# Nanobody variants against an Archaeoglobi Toprim domain protein

Target, a Toprim domain-containing protein from Archaeoglobi: MEEEVLRAIEELREKARNGWVILVEGRKDEISLRLLGVDGEFVFFSGIASTAEKLKGKKVVIMTDFDERGIMIEKKLLRVLDSDADTEIKRKIFLYLKKDVTKVEELYKFFLREGYA

Starting nanobody, numbered sequentially along the chain: QVQLQESGGGLVQPGGSLRLSCAASGFSFSDSNMYWVRQAPEKGLEWVSTIVADEDITYYADSVKGRFTVSRDNAKNTLYLQMNSLKPEDAAQYYCAKGEVGPRGFEIKYRGQGTQVTVSS

Predicted starting complex, target first:
Amino acid sequence: MEEEVLRAIEELREKARNGWVILVEGRKDEISLRLLGVDGEFVFFSGIASTAEKLKGKKVVIMTDFDERGIMIEKKLLRVLDSDADTEIKRKIFLYLKKDVTKVEELYKFFLREGYA
Amino acid sequence: QVQLQESGGGLVQPGGSLRLSCAASGFSFSDSNMYWVRQAPEKGLEWVSTIVADEDITYYADSVKGRFTVSRDNAKNTLYLQMNSLKPEDAAQYYCAKGEVGPRGFEIKYRGQGTQVTVSS
Repeated sequence: MEEEVLRAIEELREKARNGWVILVEGRKDEISLRLLGVDGEFVFFSGIASTAEKLKGKKVVIMTDFDERGIMIEKKLLRVLDSDADTEIKRKIFLYLKKDVTKVEELYKFFLREGYA
Repeated sequence: QVQLQESGGGLVQPGGSLRLSCAASGFSFSDSNMYWVRQAPEKGLEWVSTIVADEDITYYADSVKGRFTVSRDNAKNTLYLQMNSLKPEDAAQYYCAKGEVGPRGFEIKYRGQGTQVTVSS
């Protein structure tokens, strides 16, 4: 397992513990991240305006999928959010994994396949 | 004290079926994510399946998906693995396990003695 990926997951855990909200596309993504030890507040994408309203005044880590749709959601939300948004954790994770995994819901399974002792 | 005991292994022909059981004690089984892993001769441990405590969500390795089914009975503190359409490459010592994902990846904290699955014609 690439050390940069493990460090990015730990950074995600730390931000979640420190009050950053984790934005995901759905319930399966939340489950995958919680199984990886990410414990915090999750918000599900429900449309640009609706999601931006839910995130108003909050620090957010954007954890949409690393595919065309997930990147589009990220870009559109960044145009309308008035708060801190971290987009680098997702990139740190998926730039090393993109040939194998592009969906957040598949991260836990990938860790089990590649990294168990 | 955590105890895990696997049973149900044996010899089957290719295409056959087996059902493995794992009796658990010494911890809150219903609150625990449980795992099946296996080890073929001269190979490392291979993850097979996970069942998550909450909502009994399941995961499978690609090599067994569609053929194996993990389940649990929390009233009996028992984990199961139904193995159908067995192949020679499924032959291994099978372990039920309790583990977690940590800073260095997945770590098995506890496992039983294992039960042997042999697939031959």

Every structure, gain, loss and neutral effect described here was computed rather than measured.

## 1. N33V

When N33V was modeled, the complex was about as stable as before. In CDR1, asparagine had only grazed target L35, whereas valine packed against it. Elsewhere, binder F106 traded target L112 for Y108, and binder L45 and T50 lost their contacts with target Y116 and Y108, respectively. These gains and losses may have canceled, and the starting design remained the parent sequence.

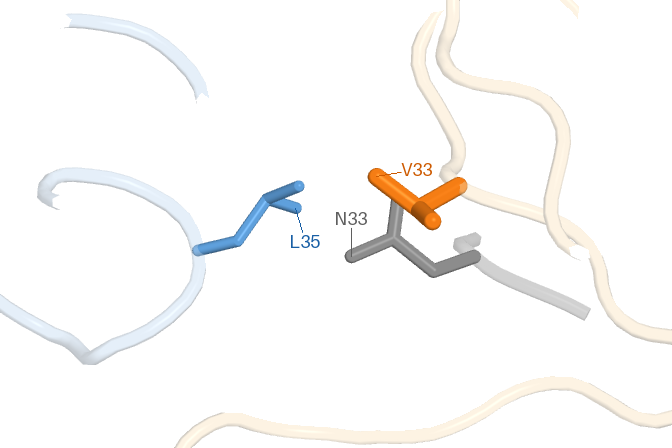
N33V beside target L35, with the old side chain gray, the new one orange and the target blue. Only one of the repeated predictions is pictured each time, with dashes for its possible hydrogen bonds; some don't hold up in repeat predictions, and the text doesn't count them.

## 2. Y35R/F106T

With Y35R/F106T, the predicted verdict for binding was severe impairment. Y35 in CDR1 had hydrogen-bonded to target Y108, and F106 in CDR3 had rested against target L112 and Y116. The candidate could not be placed reliably on the target. A charge and a small polar group probably suited this greasy surface poorly, though neither mutation could be blamed individually.

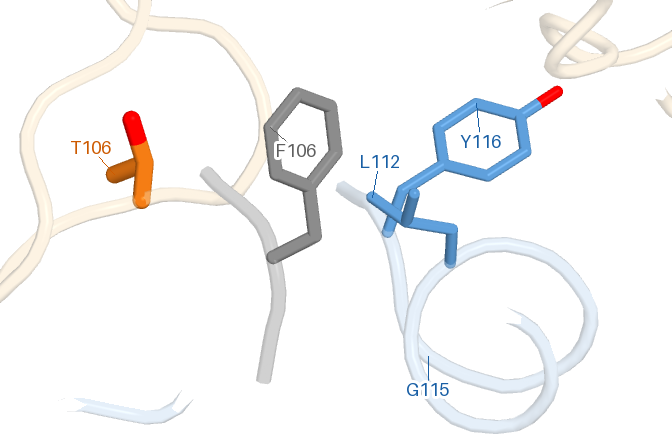
F106T laid onto the parent's pose, near target L112, G115 and Y116.

## 3. V101F

As a result of V101F, predicted affinity was gained. Valine at this CDR3 position had reached only target L36, while phenylalanine also reached Y108, F111 and L112. The ring apparently covered enough hydrophobic surface to outweigh a lost salt bridge between binder R104 and target E3. This candidate became the parent sequence.

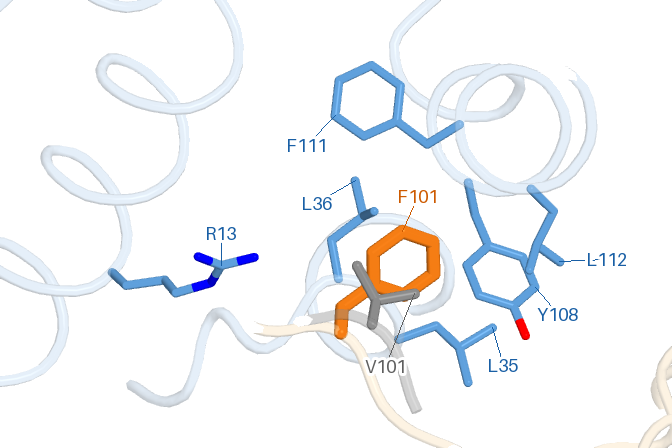
V101F among target R13, L35, L36, Y108, F111 and L112.

## 4. T50F

Swapped into the parent sequence, T50F sharply impaired modeled binding. The small CDR2 threonine had sat against target Y108, and no dependable arrangement of the complex emerged with phenylalanine. Most likely there was too little room for a ring.

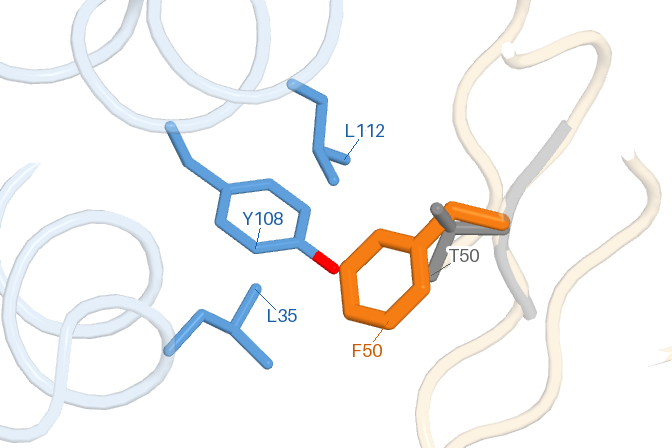
T50F superimposed on the parent's pose, with target L35, Y108 and L112.

## 5. F101Y

With F101Y introduced, computed affinity fell steeply. Phenylalanine had nestled among target L36, Y108, F111 and L112, but the tyrosine version had no well-defined binding mode. Since tyrosine adds only a hydroxyl, a plausible cause was the cost of burying that polar group without a partner.

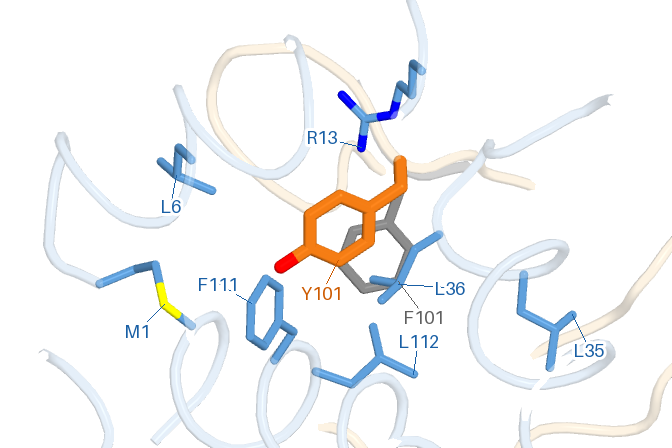
F101Y with target residues including L6, R13, L36, F111 and L112.

## 6. Y59W/F101L

When Y59W/F101L was modeled, the complex was strongly destabilized. Y59 in CDR2 had lain against target L35 and Y108, next to the patch covered by binder F101. The new geometry was too uncertain to read contacts from. Tryptophan may have crowded one site or leucine underfilled the other, but the pair did not separate those possibilities.

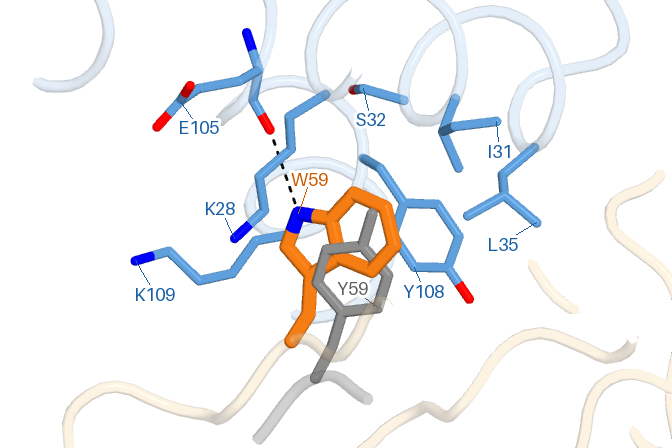
Y59W with target residues including I31, L35, Y108 and K109.

## 7. G99I

For G99I, the computed verdict on binding was improvement. The CDR3 glycine had made no consistent target contact, and isoleucine only brushed target Y116. However, binder Y35 gained packing against target Y108, and binder F101 exchanged target Y108 and L112 for L6 and I9.

The benefit may therefore have been indirect, with a branched side chain reshaping or steadying the loop. G99I joined V101F in the parent sequence.

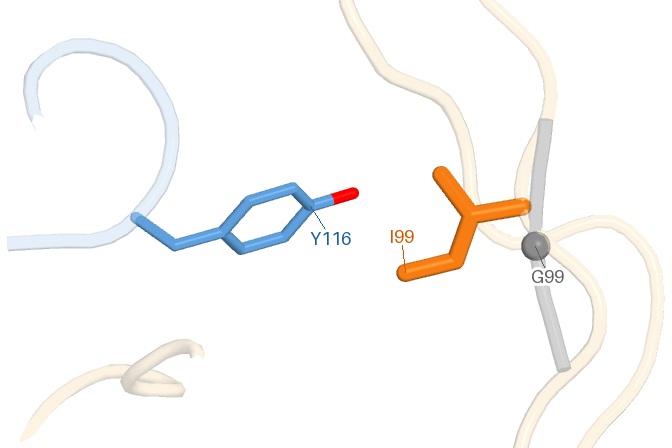
G99I next to target Y116.

## 8. I108Y

As a result of I108Y in the binder's CDR3, much of the predicted affinity was lost. Isoleucine had leaned on target Y116, whereas the tyrosine candidate found no convincing fit. A broad, rigid ring may have been hard to accommodate beside that target residue.

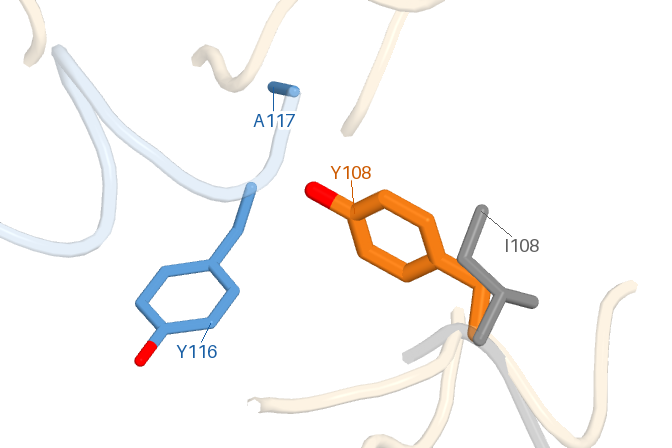
Binder I108Y beside target Y116 and A117.

## 9. I57Y

Placed in the parent sequence, I57Y left expected binding essentially unaltered. The CDR2 isoleucine had touched target I31. Tyrosine kept that contact, packed against target R27 and K28, and hydrogen-bonded to R27, while binder N33 settled against target L35. The contacts did not explain why these additions brought no benefit, and the mutation was not kept.

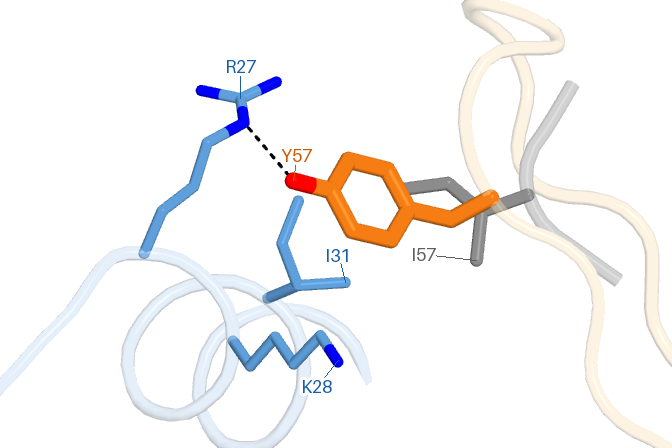
I57Y with target R27, K28 and I31.

## 10. F101W/I108M

With F101W/I108M introduced, predicted affinity rose greatly. Tryptophan retained phenylalanine's contacts with target L6, I9, L36 and F111 and extended to M1 and R13. Methionine preserved the packing against target Y116 and added a backbone hydrogen bond to it.

In the framework, binder E46 now touched target A117, and binder W47 formed a backbone-to-backbone hydrogen bond with target Y116, although binder F106 lost contact with that tyrosine. The larger indole and the flexible methionine could both have improved the fit. Both were carried into the parent sequence.

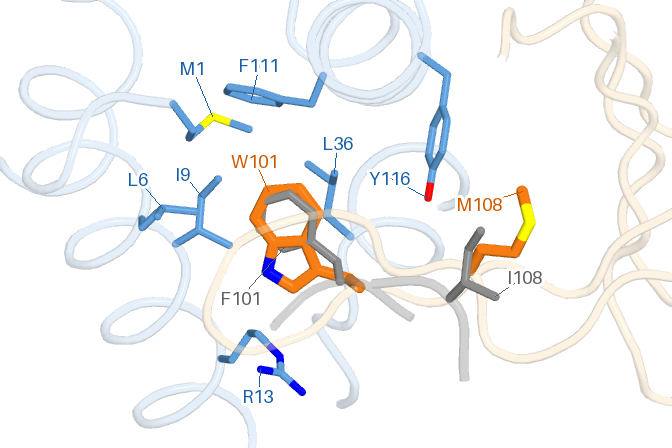
F101W/I108M with target M1, L6, I9, R13, L36, F111 and Y116.

## 11. P103Y/R104M

When P103Y/R104M was modeled, the complex was destabilized. At CDR3 position 103, proline and tyrosine alike only skimmed target L6. Binder R104 had formed a salt bridge with target E3 in this parent, and methionine replaced it with a glancing contact on L6. Losing the charge pair seemed the likelier cause, though it was not tested alone.

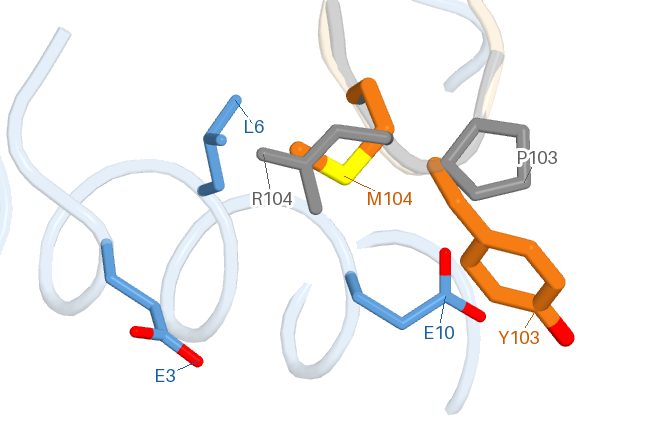
P103Y/R104M near target E3, L6 and E10.

## 12. N33D/E55D

For N33D/E55D, the modeled verdict was a large loss of binding. N33 in CDR1 had lightly touched target L35, and E55 in CDR2 had formed a salt bridge with target R27. The candidate gave no trustworthy complex. A new charge beside leucine, an acid too short to reach arginine, or both could have been responsible.

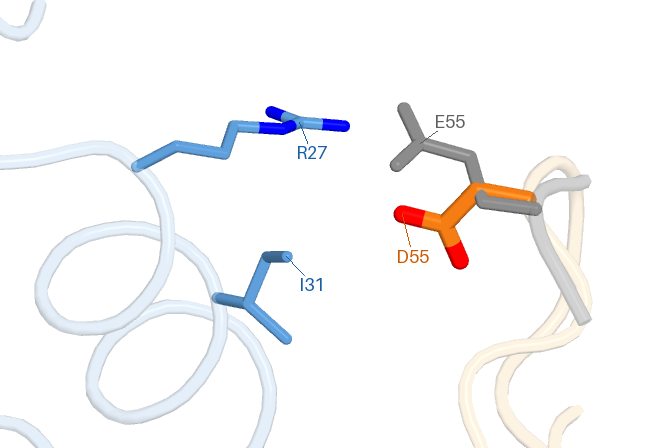
E55D overlaid on the parent's pose, with target R27 and I31.

## 13. W101F

As a result of W101F, computed affinity was lost. Phenylalanine still met target L6, I9 and L36 and made a backbone hydrogen bond to R13, but no longer packed against M1, R13 or F111. Binder E46 and W47 also lost their packing with target A117 and R113, respectively. Because binder M108 stayed in place, this reversal isolated a contribution from tryptophan, probably through its wider coverage.

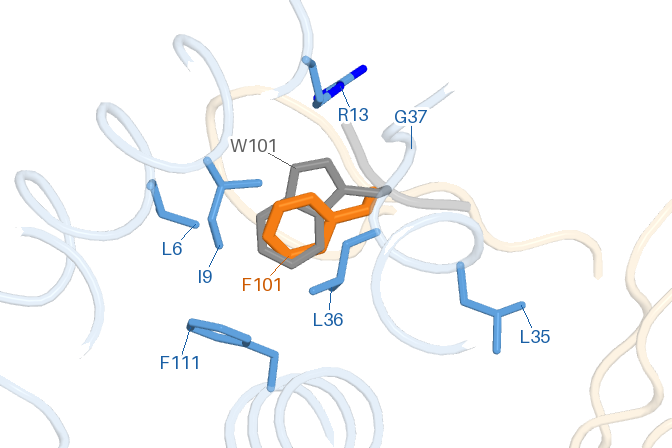
W101F among target residues including L6, I9, R13, L36 and F111.

## 14. Y59I/F106V

Swapped into the parent sequence, Y59I/F106V badly impaired predicted binding. Binder Y59 had covered target L35 and Y108, while binder F106 had covered target L36, Y108, F111 and L112. With both rings gone, the nanobody's placement became uncertain. The shorter, branched replacements probably left gaps, though their separate costs remained unknown.

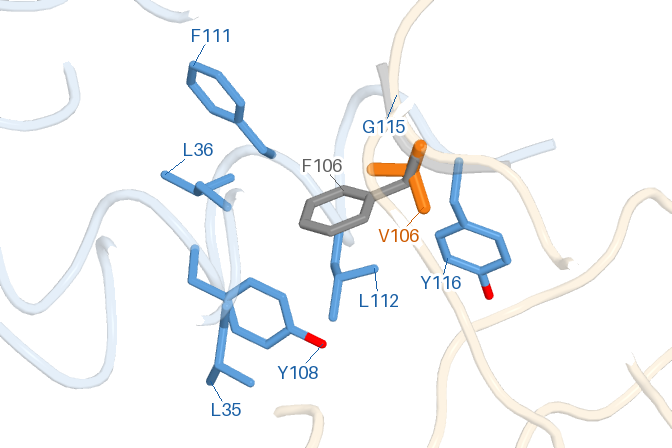
F106V with target residues including L36, Y108, F111 and L112.

## 15. Y59L/W101I

With Y59L/W101I introduced, modeled affinity dropped sharply. The mutations removed the CDR2 ring lying on target L35 and Y108 and the CDR3 indole bridging the target's N-terminal helix, L36 and F111. No reliable bound structure resulted. Both replacements were hydrophobic, suggesting that size and shape also mattered at one or both positions.

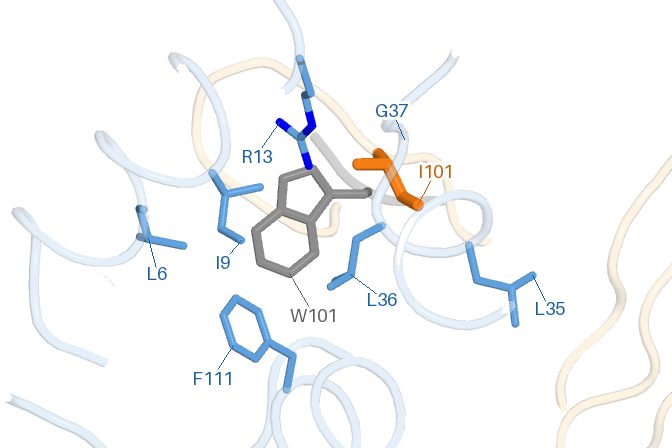
W101I with target residues including L6, I9, R13, L36 and F111.

## 16. I99V

When I99V was modeled, the complex was greatly destabilized. Isoleucine packed against target Y116 in this parent, and so did valine. Binder F106 gained contact with Y116, while binder E46 and W47 lost their packing with target A117 and R113. These shifts did not fully explain so large a penalty for one carbon, although the extra bulk may have helped position CDR3.

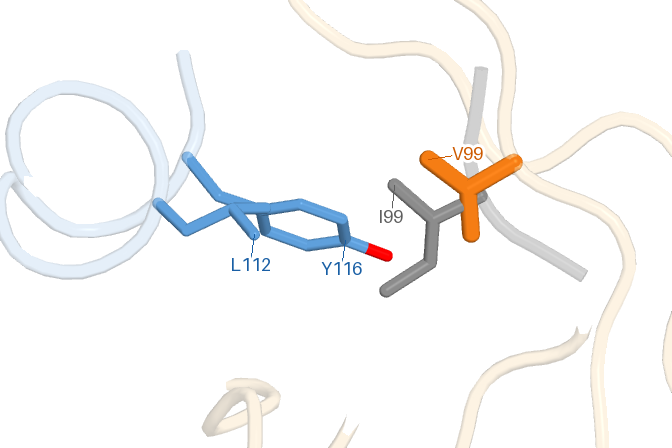
I99V beside target L112 and Y116.

## The final design and what the target wants

Candidate 10 was the best overall, with far stronger predicted binding than the start. It differed from the starting sequence by G99I/V101W/I108M, all in CDR3.

Final sequence: QVQLQESGGGLVQPGGSLRLSCAASGFSFSDSNMYWVRQAPEKGLEWVSTIVADEDITYYADSVKGRFTVSRDNAKNTLYLQMNSLKPEDAAQYYCAKIEWGPRGFEMKYRGQGTQVTVSS

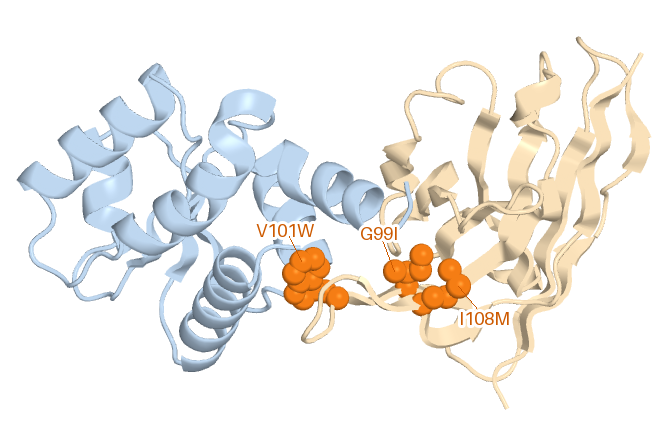
The final complex, with the target pale blue, the binder pale orange and the side chains changed by G99I/V101W/I108M as orange spheres.

The predictions favored broad aromatic coverage of the target's hydrophobic helical surface. Binder position 101 did best with tryptophan, spanning target M1, L6, I9, R13, L36 and F111. Binder Y35, Y59 and F106 surrounded target Y108 and appeared worth keeping, although they were only replaced in double mutants. Against target Y116, the preferred combination was isoleucine at binder position 99 and methionine at 108, supported by a backbone hydrogen bond from framework W47. Methionine's own contribution was never isolated.

Around that core, the favored design kept complementary charges: binder R104 with target E3, binder E55 with target R27, and binder D62 with target K109 and R113.

The predictions argued against phenylalanine at binder position 50, tyrosine at 101 or 108, and smaller side chains at 99 or 101. Extra contacts from binder V33 or Y57 brought no clear computed gain.